# Substitutions in a minibinder against a Microscilla receiver domain

The target is a response regulator receiver domain protein from Microscilla.

Target sequence: MATGEILLIEDNEDDVLLTKRALRKHHIKSKVVVACNGKEGLDYLLGKNGKQKLSPMLTLLDLNLPIMGGLDVLEALQRYEQPINCPIIVLTTSDNEEDIASCYRLGAHSYVQKPMDLTQFMELIRYLAIYWLALNKPYPVVEGGAPDI

Starting binder: SRQEELEERLEEIDEQIDELVNSPEEEVDEKRLKELVEEQLSTLKELMGTIGVKEEHSPGLPEFSMNLIIEKRNNQ

Co-folded model of the target and the binder:
């Protein structure tokens, strides 16, 4: 449970490198597991086809993926008998209102349009990581009592 | 700046959530926790706006976030 993994479902190598760079720059030490297509991402989330099932603290999902698109990933997760208790944030270049509506109908928790600006992208990743990693921290945070004086 | 104010507000809300969740013995005050999560998400959305990023949240996100926090507390 305390692995602190981020699942990045993204086929664009530049965006993968930028995401990892943003996390490293902001000293976020979570392991990044990369799935290069929707099928691989789905296999990680379900623990299928030789992949050990992940319980990521955060899943970043692009919609424009080879083999299985991001909307198809969401649809498959929705039909799975056990709910996936992982935050799913769609991070994609698409600003299509039909895609946005479909993502929410299919269970995505947030939709974020990828900025083209490098600085904005780096800050975006920082804020997503800060929020979702804080939400996923183990509780109680501190064991024991007040510190000795 | 507005960005710095929002960053500080996110930190303050996180501290309030920590205090609420780590209080001894009693069940978490879920009404208060949901209010904090709603404010946190609203603040995050505004913060994203200050850096030019369009973000939308699902209508169920506050309930999902609250339940995730409670689950983490109960599962240790």
């Amino acid at each position: 449970m305390a692995t602190g993994e981020i699942l990045l479902i993204e086929d664009n190598e530049d965006d993968v490198l930028l995401t990892k760079r943003a996390l490293r720059k902001h000293h976020i030490k979570s392991k990044v597991v990369v799935a290069c297509n929707g099928k691989e991402g789905l296999d990680y989330l379900l623990g299928k086809n030789g992949k050990q099932k992940l319980s990521p603290m955060l899943t970043l999902l692009d919609l424009n993926l080879p083999i299985m698109g991001g909307l198809d990933v969401l649809e498959a997760l929705q039909r799975y008998e056990q709910p996936i208790n992982c935050p799913i944030i769609v991070l994609t270049t698409s600003d299509n209102e039909e895609d946005i509506a479909s993502c929410y109908r299919l269970g995505a928790h947030s939709y974020v349009q990828k900025p083209m600006d490098l600085t904005q992208f780096m800050e975006l990743i920082r804020y997503l990581a800060i929020y979702w990693l804080a939400l996923n921290k183990p509780y109680p945070v501190v064991e024991g009592g007040a510190p000795d004086i | 700046s507005r960005q710095e104010e929002l960053e500080e507000r996110l930190e303050e809300i996180d501290e309030q959530i920590d205090e609420l969740v780590n209080s001894p013995e009693e069940e978490v005050d879920e009404k208060r926790l949901k209010e904090l999560v709603e404010e946190q998400l609203s603040t995050l959305k505004e913060l994203m706006g200050t850096i030019g990023v369009k973000e939308e949240h699902s209508p169920g996100l506050p309930e999902f976030s609250m339940n995730l926090i409670i689950e983490k507390r109960n599962n240790q």

All structures and outcomes here are computed predictions, so real binding may differ.

## Trial 1: Glu56 to Lys, His57 to Pro

In the binder's strand, Glu56 pairs backbones with target Tyr111, and both residues hydrogen-bond through their backbones to target Tyr104. Predicted affinity falls sharply, with no reliable placement of the binder. Together the substitutions may disturb strand pairing. The starting design remains the template, the best design so far.

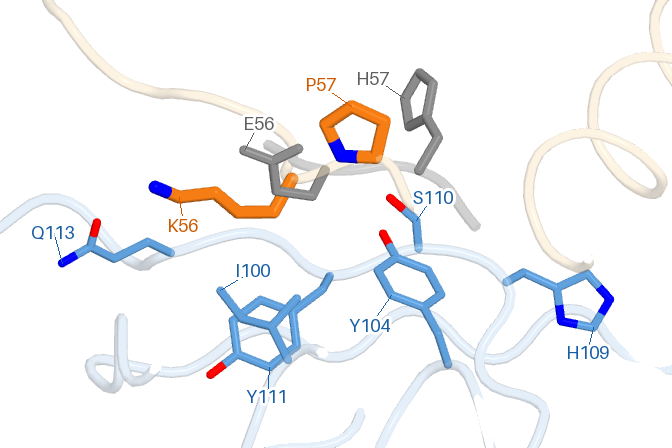
Glu56 to Lys and His57 to Pro (old side chains gray, new orange) near target Tyr104 and Tyr111 (blue). The close-ups each come from a single predicted structure, whose polar contacts are dashed; the description keeps to bonds found in a majority of the models.

## Trial 2: Asp14 to Gln, Ile69 to Val

Asp14, in the binder's first helix, forms a salt bridge with target Lys137; Ile69, in the third, rests on target Leu135. The model finds binding much less likely and gives no dependable pose. Losing a charge while shortening a hydrophobic contact may be too costly.

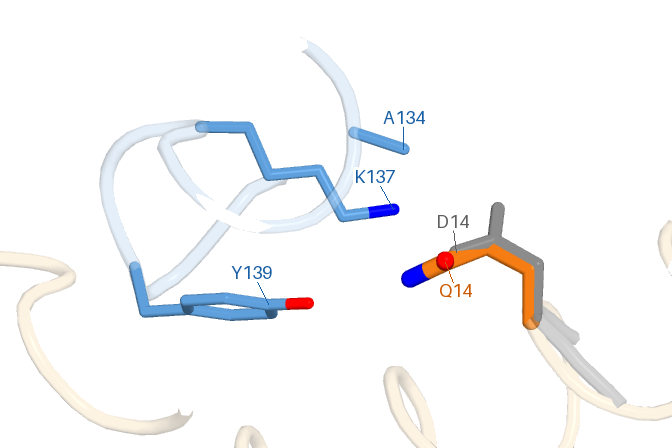
Asp14 to Gln, overlaid on the template, near target Lys137 and Tyr139.

## Trial 3: Asn22 to Asp, Leu47 to Ile, Lys54 to Ile, Leu61 to Glu

These binder residues respectively meet target Pro140, Tyr127, the Gln113 backbone, and both His109 and Trp132. Predicted affinity drops steeply, leaving the new contacts uncertain. A carboxylate against aromatic rings is one suspect among the four.

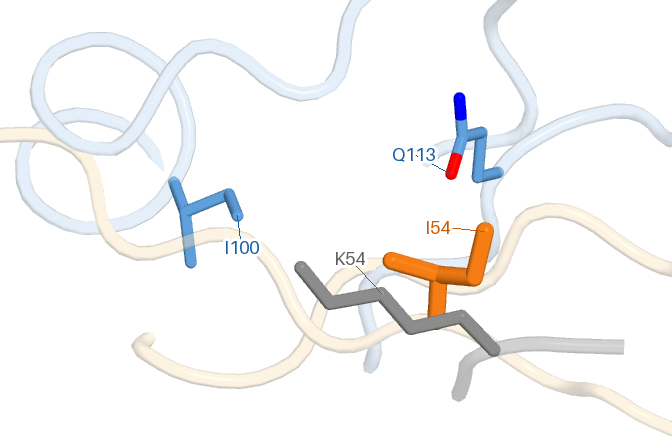
Lys54 to Ile, overlaid on the template, near target Ile100 and Gln113.

## Trial 4: Asp14 to Met, Gly52 to Arg, Ser58 to Asp, Arg73 to Asn

Binder Asp14 pairs with target Lys137, and Ser58 hydrogen-bonds to the target's His109 backbone. Gly52 and Arg73 only graze the target. Binding becomes far less likely, by the model, and placement is unclear. Asp58 may fit poorly in serine's snug site, though its effect is not isolated.

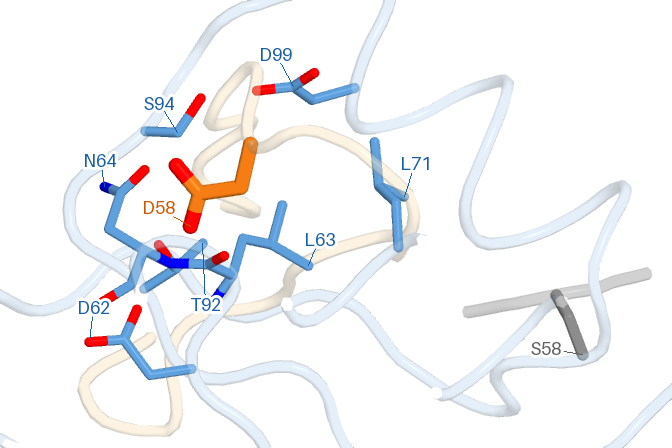
Ser58 to Asp, overlaid on the template, with target Asp62 and Thr92.

## Trial 5: Ser65 to Asn, Lys72 to Glu

On the binder's third helix, Ser65 hydrogen-bonds to target Tyr131 and Lys72 lies against target Asn136. A large fall in predicted affinity follows, without a trustworthy pose. Altered hydrogen-bond geometry or the reversed charge could be responsible.

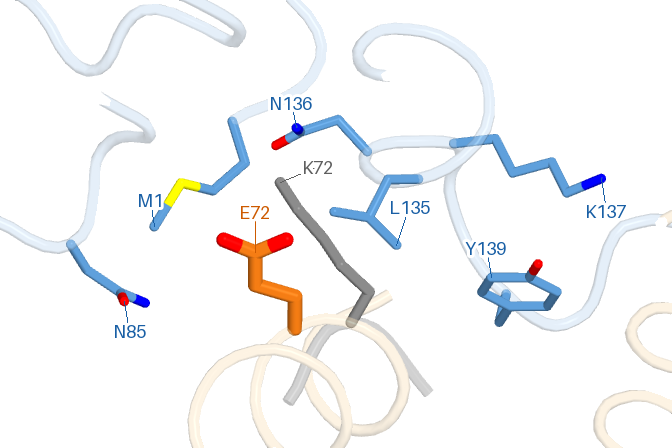
Lys72 to Glu, overlaid on the template, near target Asn136.

## Trial 6: His57 to Pro, Leu61 to Phe, Leu68 to Tyr

The binder's His57 backbone bonds to target Tyr104, Leu61 touches target His109 and Trp132, and Leu68 touches target Leu135. Predicted affinity falls greatly, and no clear complex emerges. Two larger rings on one helix may crowd the interface.

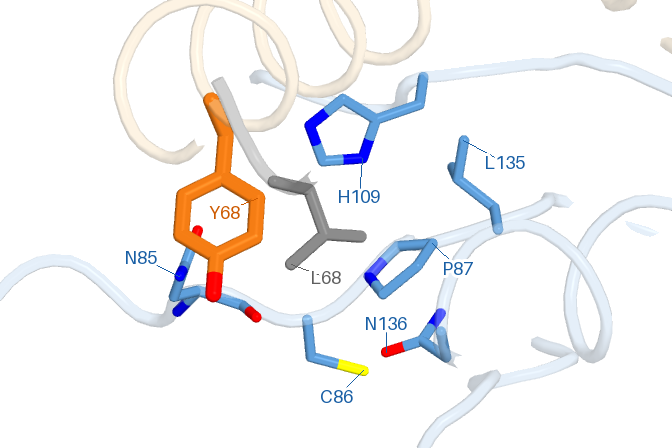
Leu68 to Tyr, overlaid on the template, near target Pro87 and Leu135.

## Trial 7: Asp14 to Tyr, Ile51 to Thr, Val53 to Pro

Binder Asp14 pairs with target Lys137, while Ile51 and Val53 cover a target patch including Pro115, Leu124 and Tyr127. The model rates binding much less likely and cannot settle on a position. Threonine may weaken the hydrophobic cover, and proline may distort the loop.

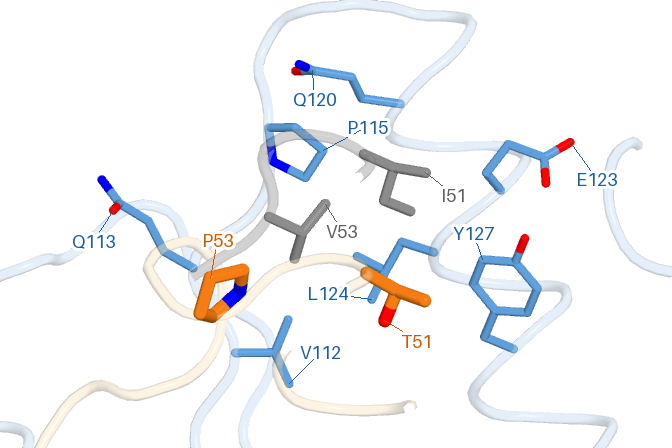
Ile51 to Thr and Val53 to Pro, overlaid on the template, near target Leu124 and Tyr127.

## Trial 8: Gln3 to Leu, Glu56 to Asp, Phe64 to Gln, Arg73 to Asp

Binder Gln3 hydrogen-bonds to target Tyr127, Glu56 leans on target Tyr104, Phe64 covers target Pro87 and His109, and Arg73 brushes target Tyr139. Predicted affinity plunges. The new contacts are uncertain, but losing the Phe64 ring plausibly contributes.

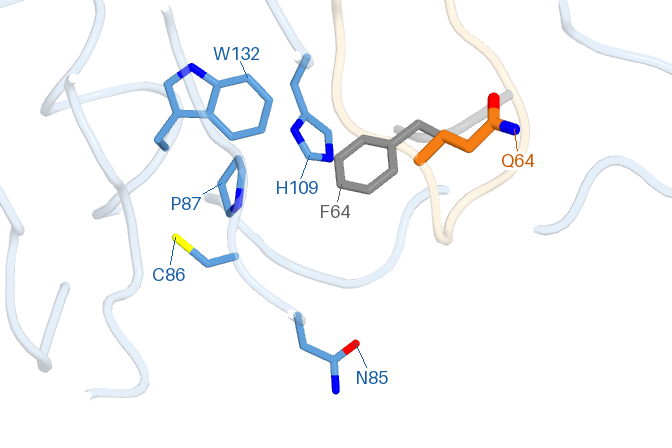
Phe64 to Gln near target Pro87, His109 and Trp132.

## Trial 9: Gln40 to Tyr, His57 to Phe, Ser58 to Ile

Gln40, in the binder's second helix, touches target Tyr131; His57 and Ser58 hold the strand against target Tyr104 and His109. Modelled binding is far less likely, with no convincing arrangement. Isoleucine lacks serine's hydrogen-bonding hydroxyl, and added bulk at any of these sites could interfere.

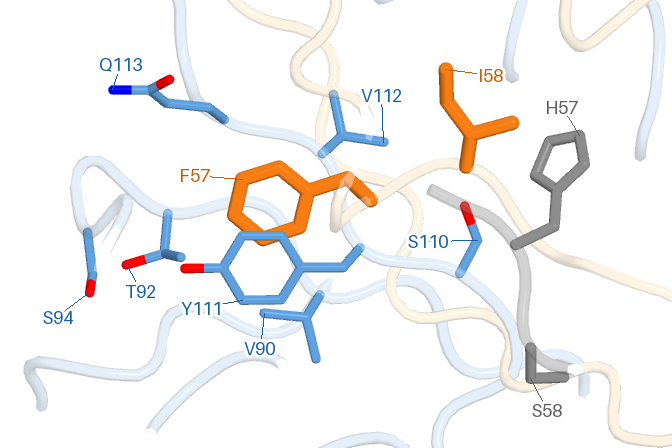
Ser58 to Ile and His57 to Phe, overlaid on the template, with target Ser110 and Tyr111.

## Trial 10: Ile17 to Leu, Leu61 to Glu, Phe64 to Lys, Glu71 to Ser

Binder Leu61 and Phe64 together cover target Pro87, His109 and Trp132. Glu71 hydrogen-bonds to target Asn85, and Ile17 scarcely reaches target Tyr139. Predicted affinity falls heavily, and the pose is unresolved. Burying two charges on a largely nonpolar patch is probably unfavorable.

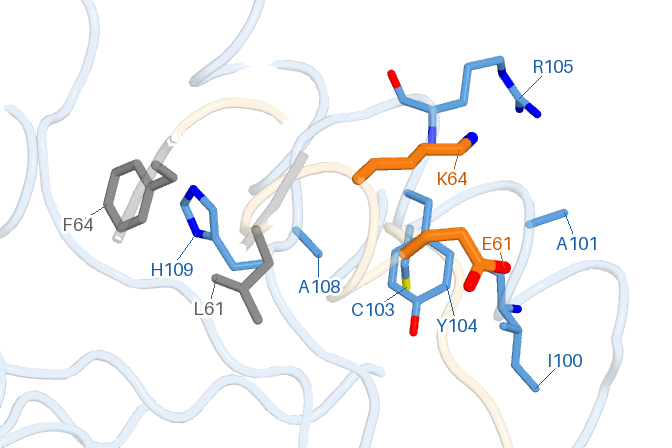
Phe64 to Lys and Leu61 to Glu, overlaid on the template, with target Tyr104 and His109.

## Trial 11: Asp14 to Gln, Leu44 to Phe, Glu56 to Lys

Binder Asp14 pairs with target Lys137, Leu44 in the second helix sits against target Tyr127 and Tyr131, and Glu56 meets target Tyr104. Predicted affinity rises, and all three substitutions enter the template.

Phe44 keeps both tyrosine contacts and adds target Leu128, which binder Met48 relinquishes. Gln14 trades the salt bridge for a hydrogen bond to target Tyr139. Lys56 preserves strand pairing, touches target Ile100 and forms a salt bridge with target Glu97. Since Gln14 and Lys56 each appeared in a losing pair, fuller packing by Phe44 is an attractive explanation, though it is not tested alone.

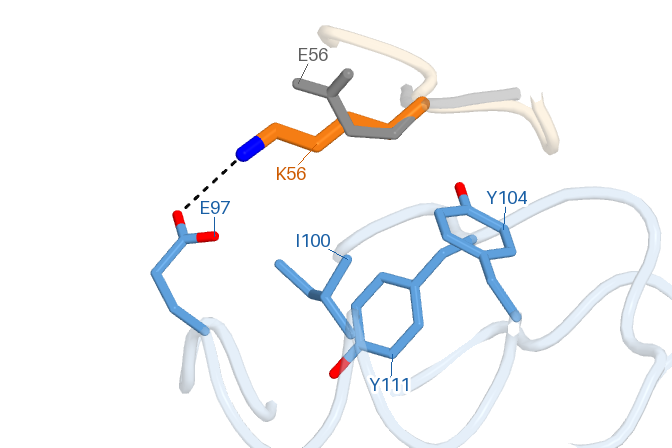
Glu56 to Lys near target Glu97, Ile100 and Tyr104.

## Trial 12: Gln40 to Asn, Glu55 to Met

Binder Gln40 touches target Tyr131; the strand's Glu55 hydrogen-bonds to target Ser110 and lies on target Val112. This variant is more likely to bind, by the model, and becomes the template. Asn40 and Met55 retain the packing, though the hydrogen bond goes, and binder Phe64 gains target Cys86. Methionine may suit the nonpolar valine better than a carboxylate does, but either substitution could account for the gain.

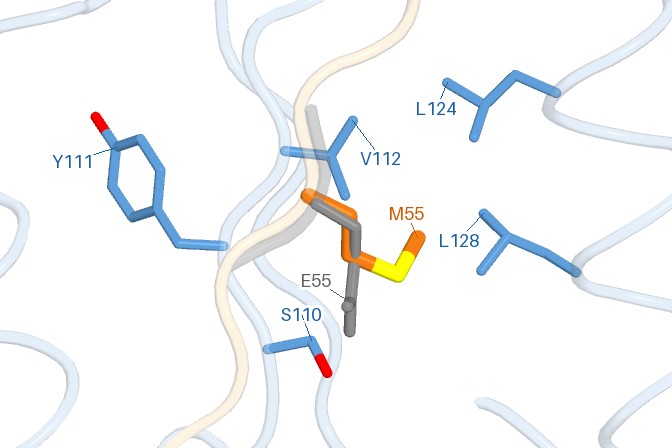
Glu55 to Met near target Ser110 and Val112.

## Trial 13: Gly52 to Ser, Lys56 to Glu, His57 to Arg, Lys72 to Arg

In this template, Gly52 skims target Gln120, Lys56 meets target Tyr104, His57 hydrogen-bonds to target Ser110, and Lys72 touches target Asn136. Predicted affinity drops sharply. No reliable contacts explain why, although the loop may need glycine's flexibility.

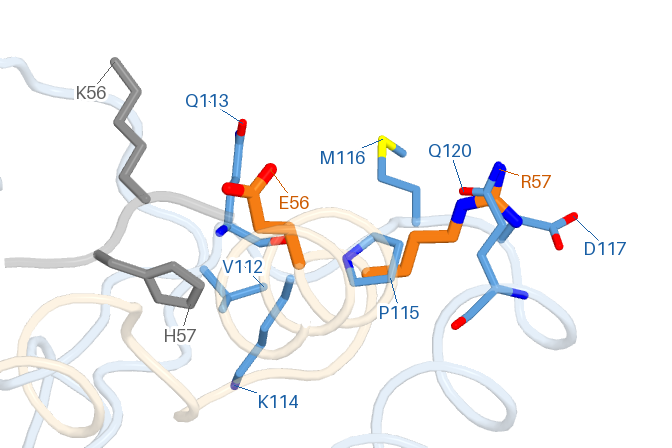
Lys56 to Glu and His57 to Arg, overlaid on the template, with target Gln113 and Lys114.

## Trial 14: Asn40 to Met, Met55 to Asn, Gln76 to Tyr

These binder residues rest on target Tyr131, Val112 and Tyr139, respectively. Binding is much less likely in the model, which offers no firm placement. A short polar residue at 55 may cover the valine less well than either glutamate or methionine.

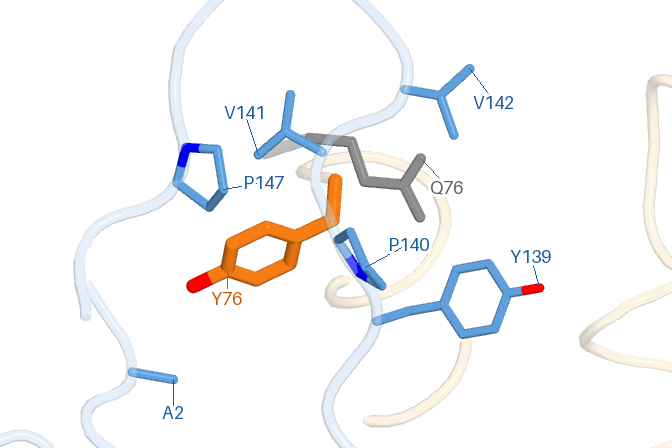
Gln76 to Tyr near target Tyr139 and Pro140.

## Trial 15: Leu41 to Phe, Leu68 to Ser

Binder Leu41 contacts target Tyr131, and Leu68 now contacts target Trp132. Predicted affinity falls a long way. Phe41 only grazes that tyrosine, while Ser68 leaves the tryptophan and just reaches target Asn136. Lost hydrophobic packing probably outweighs gains elsewhere, such as binder Met48 meeting target Leu124.

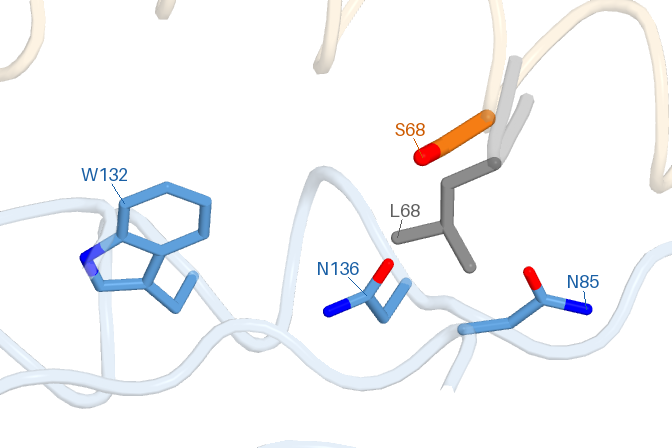
Leu68 to Ser near target Trp132 and Asn136.

## Trial 16: Gln14 to Glu, Asp18 to Glu, Leu47 to Glu

Binder Gln14 now touches target Ala134, Asp18 forms a salt bridge with target Lys137, and Leu47 lies on target Tyr127. The model makes binding far less likely, with an uncertain pose. Placing a charge against the tyrosine ring is a plausible cause.

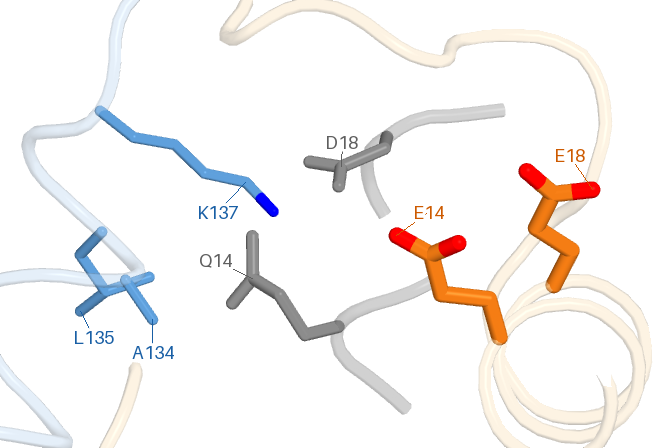
Gln14 to Glu and Asp18 to Glu, overlaid on the template, near target Ala134 and Lys137.

## Trial 17: Gly52 to Thr, Lys56 to Trp, Phe64 to Thr

Binder Gly52 brushes target Gln120, Lys56 meets target Tyr104, and Phe64 nestles among target residues including Pro87, His109 and Trp132. Predicted affinity falls steeply, leaving no dependable structure. Threonine probably cannot fill the ring's space, though the other substitutions may also hurt.

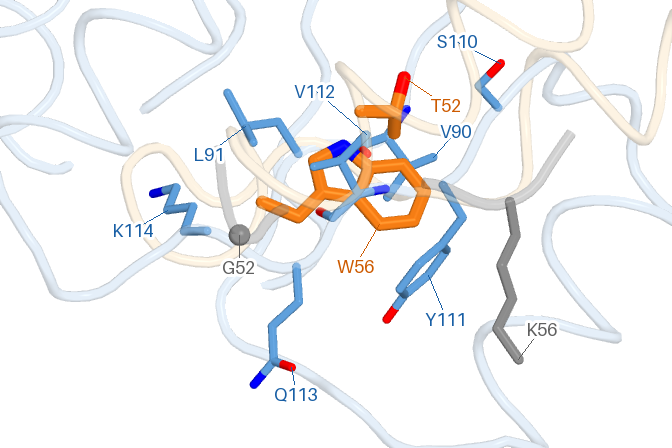
Lys56 to Trp and Gly52 to Thr, overlaid on the template, with target Tyr111 and Val112.

## Trial 18: Leu41 to Phe, Met48 to Asp, Lys72 to Tyr

These binder residues touch target Tyr131, Tyr127 and Asn136, respectively. By the model, binding is much less likely and its geometry unclear. Asp48 may bury a charge, and Phe41, shared with trial 15, is also suspect.

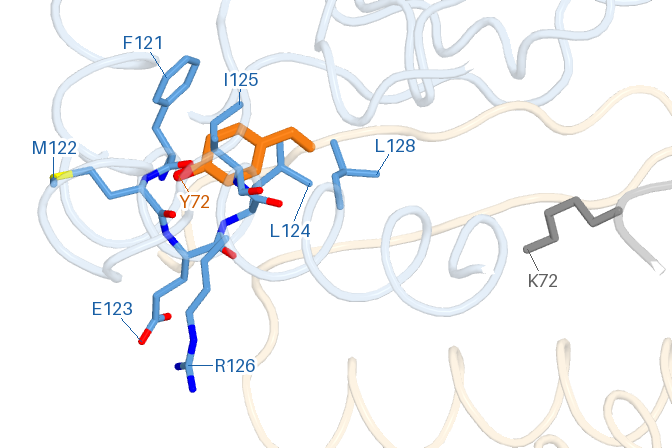
Lys72 to Tyr, overlaid on the template, with target Met122 and Ile125.

## Trial 19: Asn22 to Ala, Lys56 to Ile, His57 to Pro, Leu68 to Tyr

These binder residues respectively contact target Tyr139, Tyr104, Ser110 and Trp132. Predicted affinity rises, and all four substitutions are kept.

Tyr68 lies against target Pro87, Trp132, Leu135 and Asn136, hydrogen-bonding to the target's Asn136 and Met57 backbone. Ile56 maintains strand pairing and touches target Ile100. Pro57 makes only glancing contact, and Ala22 nothing lasting. Tyrosine's ring and hydroxyl seem suited to a hydrophobic site with a polar rim, though no substitution is isolated. Pro57 and Tyr68 also appeared in trial 6, so that loss may reflect Phe61 or the different surrounding sequence.

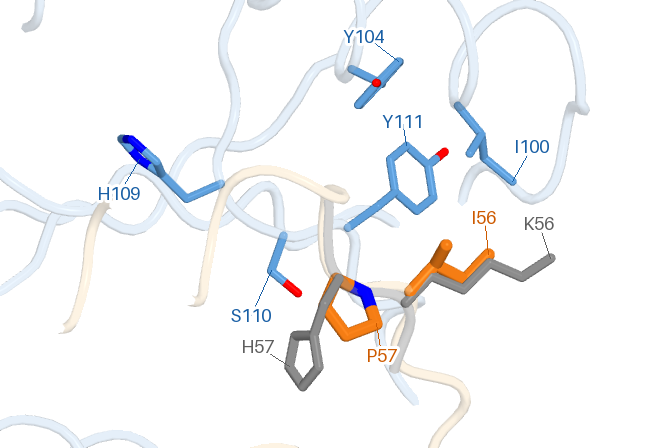
Lys56 to Ile and His57 to Pro near target Ile100 and Ser110.

## What the target wants from a binder

The best design combines the substitutions of trials 11, 12 and 19. Its predicted affinity is far above the starting design's, and its interface is modelled with confidence.

Final binder: SRQEELEERLEEIQEQIDELVASPEEEVDEKRLKELVEENLSTFKELMGTIGVKMIPSPGLPEFSMNYIIEKRNNQ

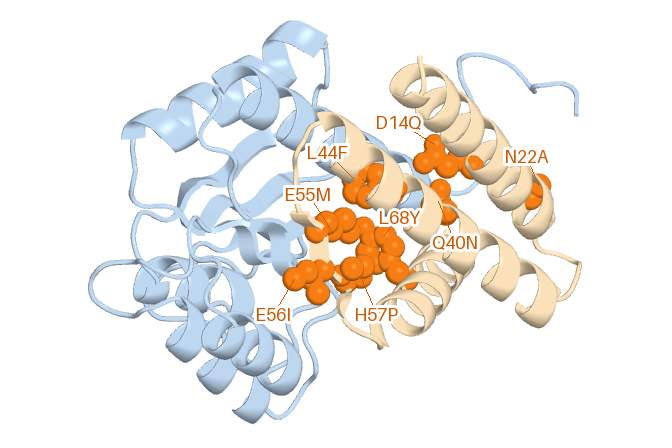
The final complex, with the target pale blue, the binder pale orange and substituted side chains as orange spheres.

The predictions favor hydrophobic cover on two target patches. Binder Phe44, Leu47, Met48, Ile51 and Val53 cover the face bearing target Leu124, Tyr127 and Tyr131. Binder Leu61, Phe64 and Tyr68 gather around target Trp132, with aromatic rings favored at 64 and 68.

Between these patches, the binder's strand pairs with the backbone of target His109, Tyr111 and Gln113, and does best with nonpolar side chains at 55 and 56 and a small serine at 58. At the edges, binder Glu7 and Asp18 supply negative charges for target Arg126 and Lys137.

The predictions disfavor designs with charged or small polar residues at binder positions 47, 48, 51, 61, 64 and 68, as well as those with Phe41 or a replaced Gly52 or Ser58. Every trial changes several residues, so these individual preferences remain inferences.